# Fitting a minibinder to a MarR family regulator

A proline sits in a loop of the target, offering its nonpolar ring to side chains from two of the binder's helices. The target is a DNA-binding MarR family transcriptional regulator from Actinomycetes, and the binder is a four-helix minibinder of 86 residues.

Target sequence: MKPIGYWLNRTDKALTHCMNDMLEGFGLTRTAWQVLNVIRDTPESTDADVLSVLASNADTSTLIAAIDTVLAEGWVARPAPERLALTPGGRQQLADVAGRVEAFRSLSTTGISPDEYRTAVFVLERMTHNLETPRQHETAVRPTQQNAPVEGPAGLMDRYQGHQQIHRTA

Starting binder sequence: SHSELFSEEQKKKFREVVKLIPKMAPIENYGNGEEADKKFKKFEKEAREIMKTFSDKQVDLLFEHYEKKQGKPGEEQLEAADKLIN

Structure prediction before any mutation:
């Protein structure tokens, strides 16, 4: 049995290659695709919002170039100074990209149950946390308990109030 | 509409948190490394500071709103929030 690092490297390369090929068919780089997703998801998006949200993903000049590209190619327009919004065509094309991504995900997970997939992701998350936590930090490991009823931003911030109202710890 | 449940200041704060939470999803999905974690924590802290000014009923409305609208375009989410609080 090959070690997990062998499969992590091979899987990452395969996913990256397939994703880049699919995005190229839409005329998008990965950075441009991320920019479009932020604009779609963020009400009243500004250039500053895009730069702030994606700061860990690319340097500022690359993000500015991606913003300029999506504006120039008609994915996005400016309803006001510093504001960014998807055009109707951009919204439709981005939905088409999302459809292709979903089809790719389904194909790539053929024969893999949702439970197997979730377990694999959970294991990788925990391993990453173990490796990135300095051993001198004795605080409890982040209690990333799965809150299946609520998905997205970190279990809606651990079901807001951080379990405070649910646990009555205050 | 639950306009009477929110003061005018709380309506502004409700809109602000509805704008803030969607900024966290790209970081959660695409963010890499310590800088991404810092950005996520920053937005999370800002959202928590707003939410702790809300009553339990106002928080329940925010949860219901999020459950119904997550994954929708951000402008659609904001429009729905405006109808809810005005």
């Amino acid at each position: 049995m090959k070690p997990i690092g062998y499969w992590l490297n091979r899987t990452d390369k395969a996913l990256t290659h397939c994703m880049n090929d699919m995005l190229e068919g839409f005329g998008l780089t990965r950075t441009a695709w991320q920019v479009l997703n932020v604009i779609r998801d963020t009400p009243e998006s500004t250039d500053a919002d895009v730069l702030s949200v994606l700061a860990s993903n690319a340097d500022t000049s690359t993000l500015i170039a991606a913003i300029d590209t999506v504006l120039a190619e008609g994915w996005v327009a400016r309803p006001a100074p510093e504001r960014l919004a998807l055009t109707p065509g951009g919204r439709q094309q981005l939905a088409d990209v999302a459809g292709r991504v979903e089809a790719f995900r389904s194909l790539s997970t053929t024969g893999i149950s949702p439970d197997e997939y979730r377990t694999a992701v959970f294991v990788l998350e925990r391993m990453t946390h173990n490796l990135e936590t300095p051993r001198q930090h004795e605080t409890a490991v982040r209690p990333t308990q799965q809150n299946a009823p609520v998905e997205g931003p970190a279990g809606l911030m651990d079901r807001y109030q951080g379990h405070q109202q649910i646990h009555r710890t205050a | 509409s639950h306009s009477e449940l929110f003061s005018e200041e709380q309506k502004k704060k409700f809109r602000e948190v509805v704008k803030l939470i969607p900024k966290m999803a790209p970081i959660e999905n695409y963010g890499n490394g310590e800088e991404a974690d810092k950005k996520f924590k920053k937005f999370e802290k800002e959202a928590r500071e707003i939410m702790k000014t809300f009553s339990d009923k106002q928080v329940d409305l925010l949860f219901e709103h999020y459950e119904k609208k997550q994954g929708k375009p951000g402008e659609e989410q904001l429009e729905a929030a405006d109808k809810l609080i005005n």

All structures here are computed, so every effect on binding is a prediction rather than a measurement.

The proline, target Pro43, belongs to a patch that also includes Val38, Arg40 and Glu44. A second target patch runs from about Glu151 to Tyr160. Each round makes one or two swaps in the template, meaning the best binder so far.

## Across the two target patches

Round 1 makes Ile21Leu and Phe63Tyr. Binder Ile21, in helix 1, rests on target Pro153 and Leu156, while binder Phe63, in helix 3, meets target Leu156, Arg159 and Tyr160. The pair is likely a setback, and the starting design remains the template. The variant has no reliable placement on the target. Altered branching or an added hydroxyl may disturb the nonpolar packing, but the two effects cannot be separated.

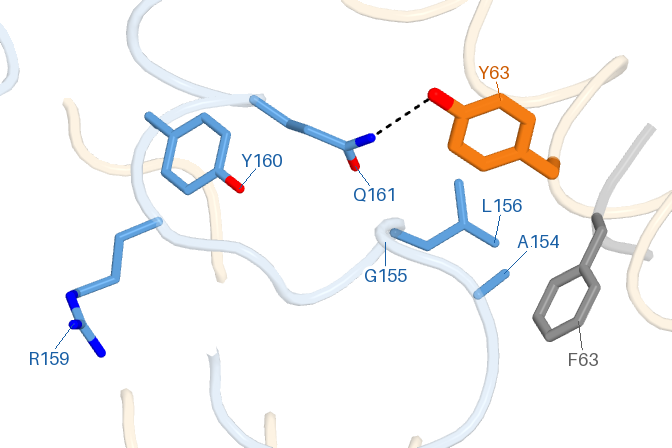
Phe63Tyr near target Leu156, Arg159 and Tyr160, with the old side chain gray, the new one orange and target residues blue. These views use one predicted model apiece and draw its polar contacts as dashes; only those that persist from model to model count as bonds in the text.

Round 2 makes Ala36Asn in helix 2, where the alanine has no lasting contact with the target. Following this swap, the complex is predicted to show impaired binding, and the template stands. The binder's position becomes uncertain, so no contact explains the loss.

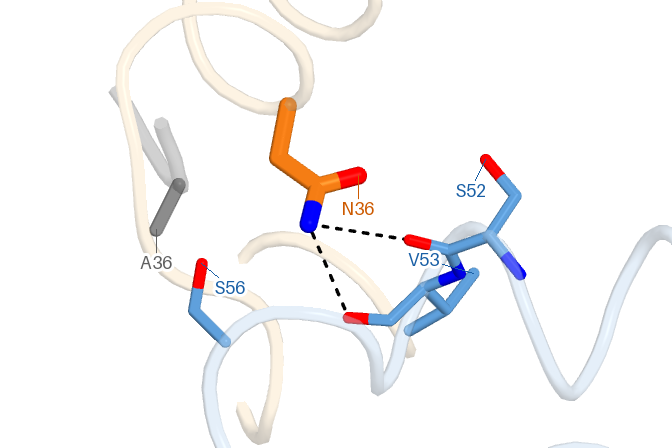
Ala36Asn beside target Ser52, Val53 and Ser56.

Round 3 combines Lys23Leu and Met24Val in helix 1. The lysine lies against target Thr42, and the methionine against target Pro153 and Met157. If the binder undergoes both swaps, its complex is expected to form less readily, so neither is kept. No dependable bound arrangement emerges. One possibility is that valine, short and less suited to a helix, cannot match methionine's reach.

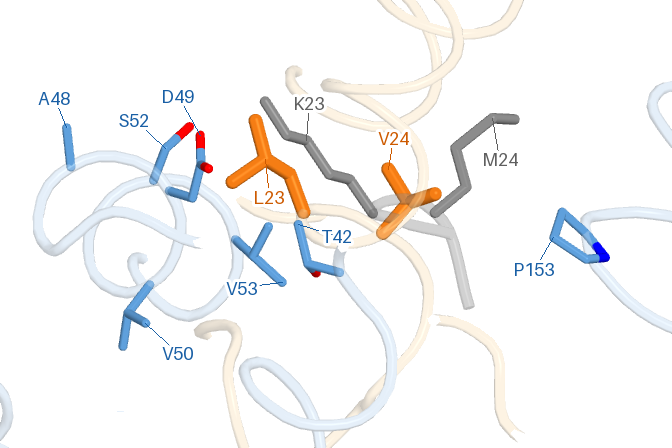
Met24Val and Lys23Leu, overlaid on the template's pose, near target Thr42, Val53 and Pro153.

Round 4 makes Phe43Ser and Arg48Phe in helix 2. Binder Phe43 has no regular partner on the target, whereas binder Arg48 lies against target Met157 and Tyr160 and hydrogen-bonds to the methionine's backbone. The variant is predicted to bind less tightly than the template and is set aside. Its placement is unresolved. The cost could come from removing the arginine's bond or from weakening the binder's own packing at position 43.

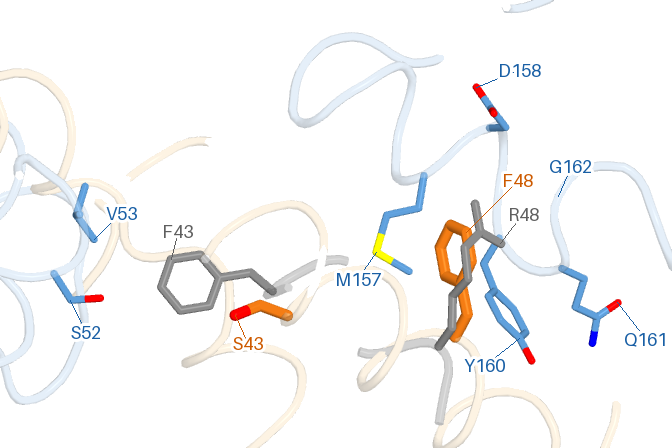
Arg48Phe and Phe43Ser, overlaid on the template's pose, with target Ser52, Val53, Met157 and Tyr160.

Round 5 replaces two tyrosines through Tyr30Asn and Tyr66Phe. The first, in helix 1, touches target Gln34 and hydrogen-bonds to target Asn37, while its backbone bonds to target Asn57. The second, in helix 3, covers target Pro153 and Leu156 and bonds to the backbone of target Glu151. In the computed evaluation, the pair hurts binding and is dropped. The model offers no trustworthy complex, though losing either tyrosine's long polar reach is a plausible cause.

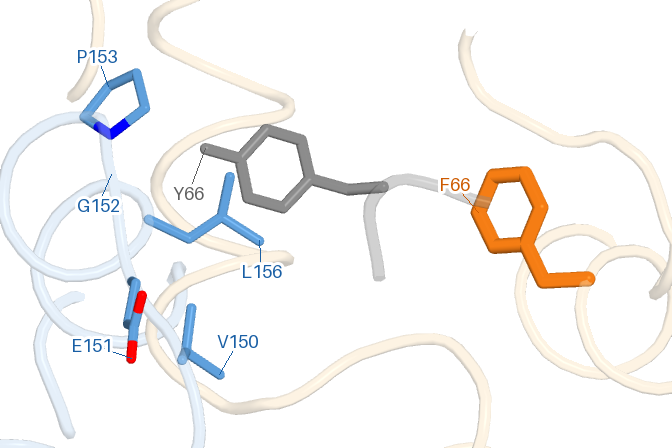
Tyr66Phe, overlaid on the template's pose, near target Glu151, Pro153 and Leu156.

## The target's loop prolines and the interface rim

Round 6 makes Glu75Lys in helix 4. The glutamate leans on target Pro43 and hydrogen-bonds to the backbone of target Glu44. This charge reversal is likely a setback, and the template is unchanged. The variant cannot be placed with confidence. A carboxylate can accept a hydrogen bond from a backbone amide, which a charged lysine cannot do, and this may account for the loss.

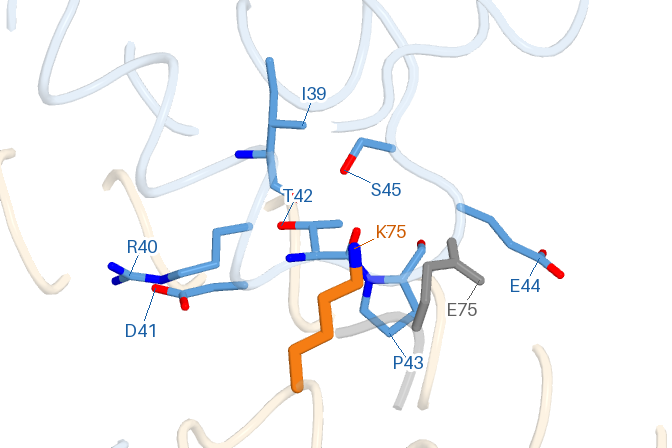
Glu75Lys, overlaid on the template's pose, beside target Thr42, Pro43 and Glu44.

Round 7 makes Ile21Thr, changing the binder residue that rests on target Pro153 and Leu156. Following the swap, the modeled complex shows impaired binding, so isoleucine stays. No clear binding geometry results. Threonine keeps isoleucine's branching but is smaller and polar, which suggests that this spot needs nonpolar bulk. Round 1 hints that shape matters too, although leucine is not tested alone there.

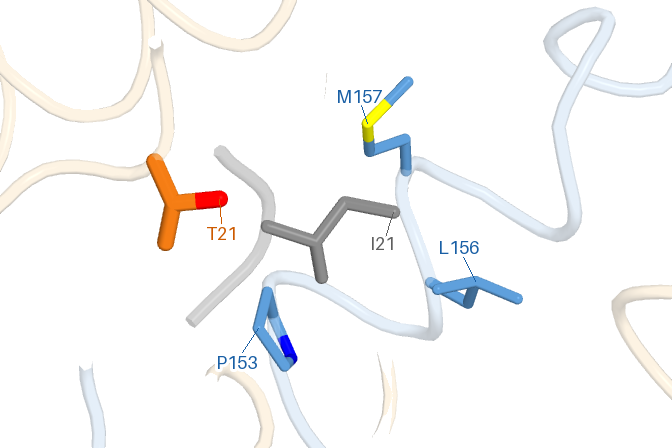
Ile21Thr, overlaid on the template's pose, with target Pro153, Leu156 and Met157.

Round 8 makes Asp37Lys in helix 2, where the aspartate makes no persistent contact with the target. With this swap, the complex is expected to form more readily, and Lys37 enters the template. The lysine only grazes target Glu132. So faint a contact suggests a broader electrostatic benefit, with a positive charge replacing a negative one near an acidic side chain.

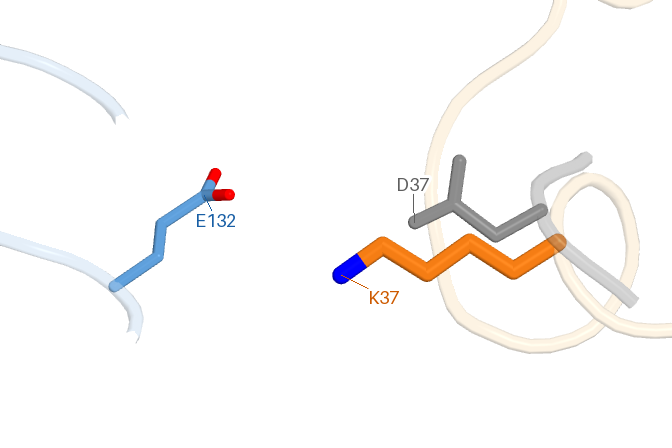
Asp37Lys and target Glu132.

Round 9 pairs Glu28Gln with Leu78Asn. Binder Glu28, in helix 1, touches target Pro153 and bonds to the backbone of target Ala154. Binder Leu78, in helix 4, sits against target Pro43 and Glu44. The variant is predicted to bind far less tightly than the template and is discarded. It has no well-defined position on the target. Each swap alters a contact with a proline, one removing a charge and the other a nonpolar surface, so both patches may suffer at once.

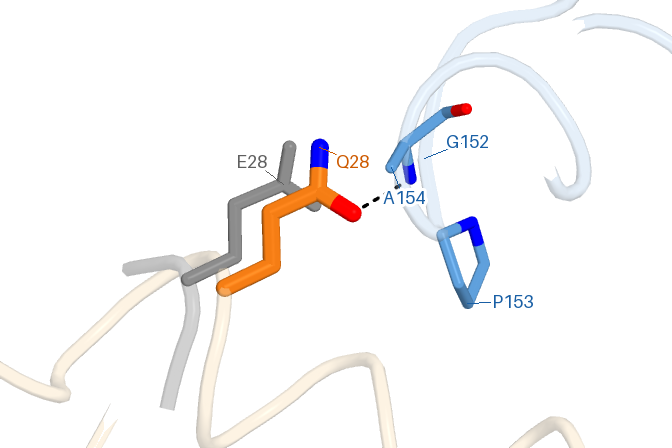
Glu28Gln beside target Gly152, Pro153 and Ala154.

## The target surface from Val38 to Glu44

Round 10 makes Pro22Ile and Pro26Val in helix 1. The first proline contacts target Pro43, and the second contacts target Val38 and Val53. In the computed evaluation, the pair helps binding, and both swaps join the template. Binder Ile22 keeps the contact with target Pro43, while binder Val26 retains its partners and adds target Asp41.

Nearby, binder Tyr30 leaves target Gln34, settles against target Asn37 and Val38, and bonds to target Arg40. Binder Lys19 and Lys23 lose their packing against target Pro43 and Val53, respectively. Proline lacks the amide hydrogen that a helix uses for bonding, so the swaps may steady helix 1 while preserving its nonpolar face. Neither can be credited alone.

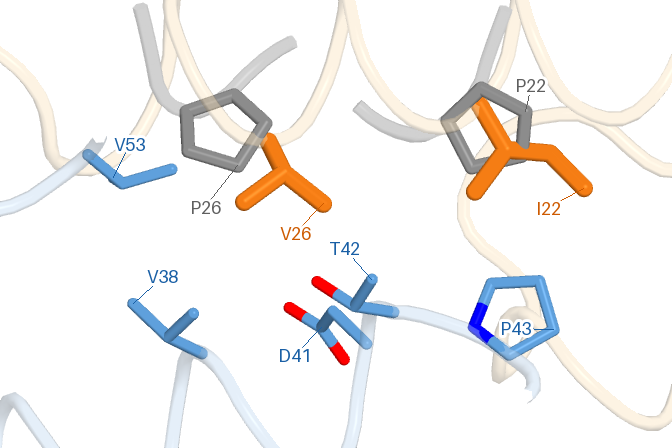
Pro26Val and Pro22Ile near target Val38, Asp41, Pro43 and Val53, with the old binder overlaid on the new pose.

Round 11 combines Tyr30Asn and Gly74Ala. The tyrosine now lies across target Asn37, Val38 and Asp41, with hydrogen bonds to target Arg40, Asp41 and, through its backbone, Asn57. The glycine, in helix 4, just brushes target Arg40, Asp41 and Pro43. The pair is likely a setback and is not kept. Binder Asn30 retains only target Val38, and binder Ala74 meets target Pro43. Elsewhere, some polar contacts form, but binder Arg15 loses its salt bridge to target Glu44. The shrunken contact at position 30 is the likeliest cause, consistent with round 5.

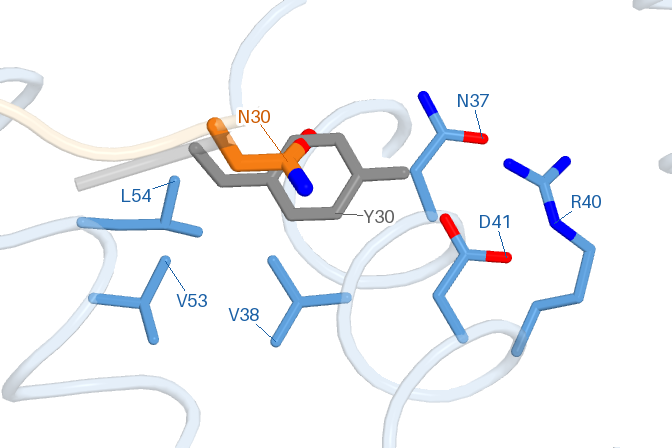
Tyr30Asn among target Asn37, Val38, Arg40 and Asp41.

Round 12 makes Ala25His in helix 1 and Leu78Tyr in helix 4. The alanine touches target Pro153, and the leucine touches target Pro43. Following these swaps, predicted binding is essentially unchanged, so the template stays. Both new rings keep the old contacts, and the tyrosine also reaches target Glu44. Binder Glu75 trades its packing on target Pro43 for a salt bridge to target Arg91, while binder Arg15 loses its bridge. The gains and losses appear to cancel.

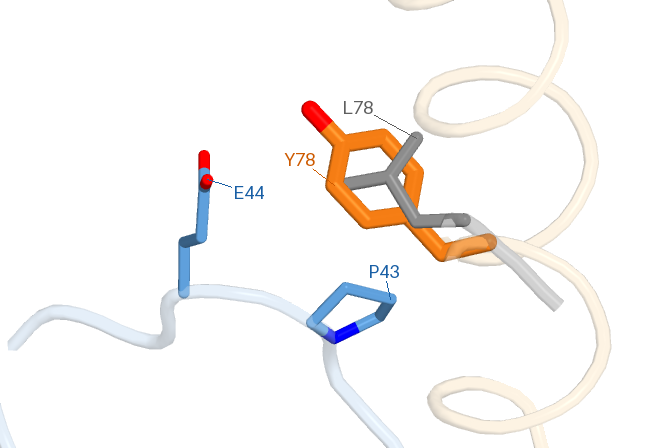
Leu78Tyr beside target Pro43 and Glu44.

Round 13 makes Lys23Asn and Val26Tyr. The lysine only skims target Asp49, while the valine nestles among target Val38, Asp41 and Val53. If the binder undergoes both swaps, its complex is expected to form far less readily, and the template is retained. No convincing complex is found. Tyrosine is probably too large for the valine's niche, although asparagine could also weaken the helix.

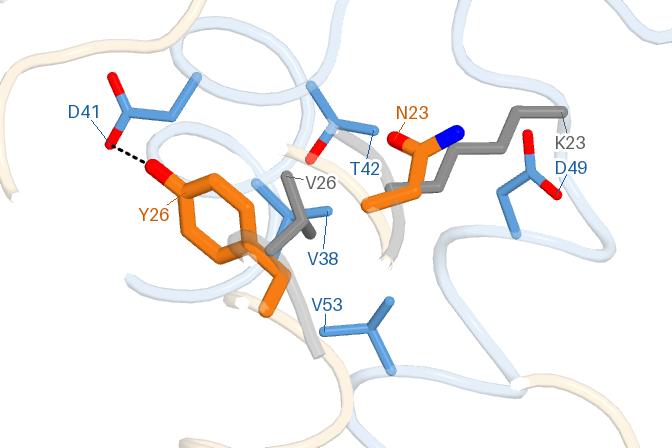
Val26Tyr and Lys23Asn with target Val38, Asp41, Asp49 and Val53.

Round 14 makes Lys19Leu and Ile22Leu in helix 1. The lysine forms a salt bridge with target Glu44, and the isoleucine rests on target Pro43. By prediction, the variant should bind less tightly than the template, and it is dropped. Both leucines contact target Pro43, while binder Glu75 again leaves that proline for target Arg91. The added nonpolar contact seems a poor exchange for the lysine's charge pair.

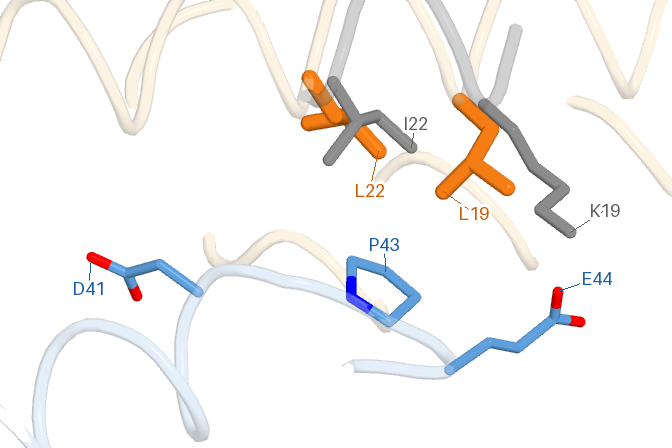
Lys19Leu and Ile22Leu near target Asp41, Pro43 and Glu44.

## Target Tyr160 and the polar contacts

Round 15 combines Tyr30Phe and Arg48Phe. Binder Tyr30 covers target Asn37 and Val38, and its side chain bonds to target Arg40 and Asp41. Binder Arg48 now has only a glancing contact with target Tyr160. In the computed evaluation, the pair hurts binding severely, and neither swap is kept. The bound arrangement is uncertain. Phenylalanine preserves the tyrosine's ring but lacks its hydroxyl, so the missing hydrogen bonds are a reasonable suspect.

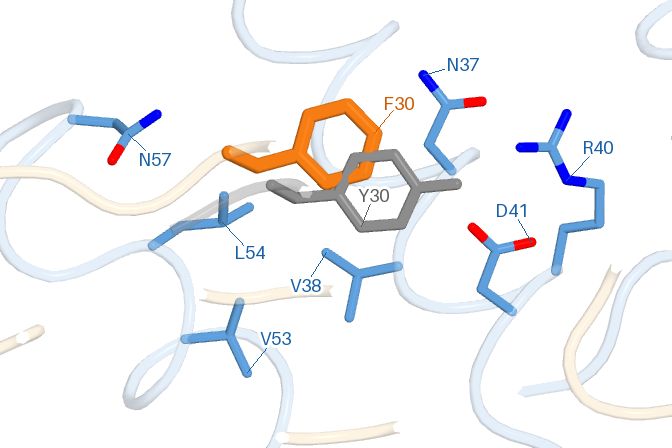
Tyr30Phe among target Asn37, Val38, Arg40, Asp41 and Asn57.

Round 16 makes Arg15Asn and Lys19Asn, replacing helix 1 residues that each form a salt bridge with target Glu44. The pair is likely a setback, and the template stands. Binder Asn15 holds no stable contact, binder Asn19 scarcely reaches target Pro43, and binder Ile21 slips off target Pro153. Together with round 14, this suggests that positive charge beside target Glu44 is useful.

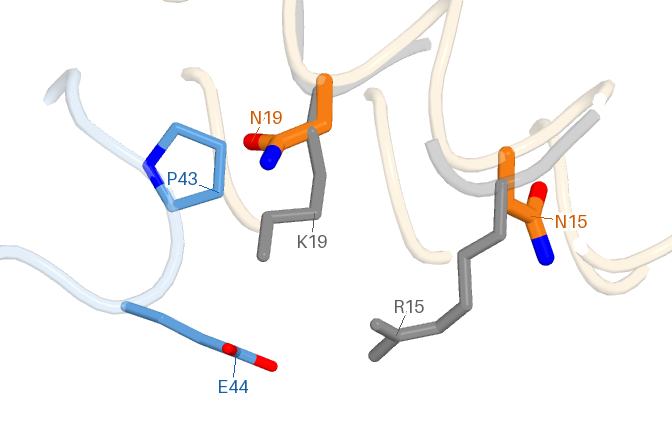
Lys19Asn and Arg15Asn near target Pro43 and Glu44.

Round 17 combines Ala36Asn and Arg48Phe in helix 2. The alanine has no steady partner on the target, and the arginine only brushes target Tyr160. Following these swaps, the complex is predicted to show greatly improved binding, and both enter the template. Binder Asn36 hydrogen-bonds to the backbone of target Val53, while binder Phe48 lies against target Leu156, Arg159, Tyr160 and His163.

Other contacts shift as well. Binder Lys39 bonds to target Ser52, binder Glu44 forms a salt bridge with target Arg159, and the backbone of binder Gly71 bonds to target Arg40. Binder Met24, Tyr30 and Met51 give up contacts with target Pro153, Arg40 and Met157, respectively.

The gain probably arises because helix 2 now grips both patches. Yet Ala36Asn loses alone in round 2, and Arg48Phe belongs to losing pairs in rounds 4 and 15. The benefit may therefore depend on the two swaps acting together, on the earlier changes to the template, or on keeping binder Phe43 and Tyr30.

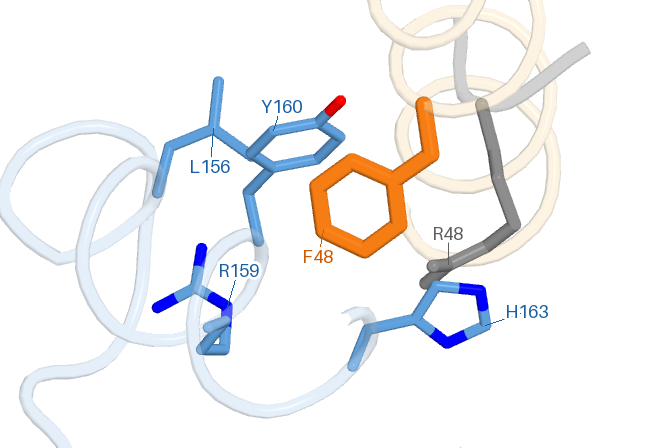
Arg48Phe beside target Leu156, Arg159, Tyr160 and His163.

## The whole interface

The best design is the round 17 variant, which carries Pro22Ile, Pro26Val, Ala36Asn, Asp37Lys and Arg48Phe. It is predicted to bind far better than the starting design, and its interface is modeled with confidence.

Final binder sequence: SHSELFSEEQKKKFREVVKLIIKMAVIENYGNGEENKKKFKKFEKEAFEIMKTFSDKQVDLLFEHYEKKQGKPGEEQLEAADKLIN

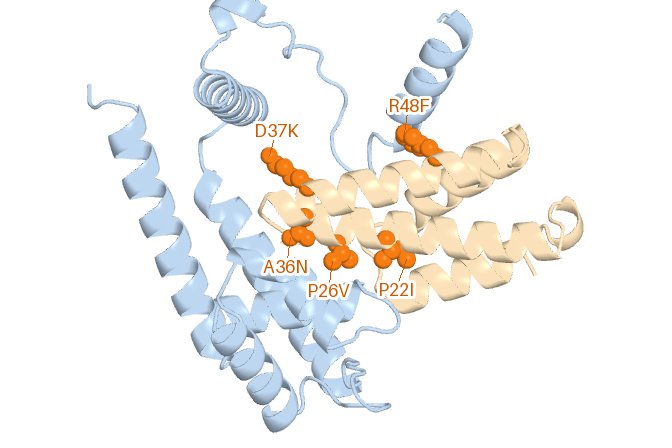
The final complex, with the target pale blue, the binder pale orange and the side chains that differ from the start shown as orange spheres.

Around target Pro43, the predictions favor nonpolar side chains at binder positions 22 and 78, a glutamate at 75 to bond with the loop's backbone, and a lysine at 19 facing target Glu44. Beside target Val38 and Asp41, they favor a compact valine at binder position 26 and a tyrosine at 30. Binder Asn32, Asn36 and Lys39 supply hydrogen bonds along the target from Ser52 to Asn57, and lysine is preferred to aspartate at binder position 37.

On the second patch, the predictions favor a largely nonpolar face. Binder Ile21 and Met24 meet target Leu156, binder Phe48 and Met51 meet target Tyr160, and binder Phe63 and Tyr66 cover target Met157 and Pro153, respectively.

The clearest things to avoid are a small polar residue at binder position 21 and a positive charge at 75. Paired swaps also argue, less directly, against a bulky ring at 26, removing the hydroxyl at 30, neutralizing 19, or placing amides at both 28 and 78.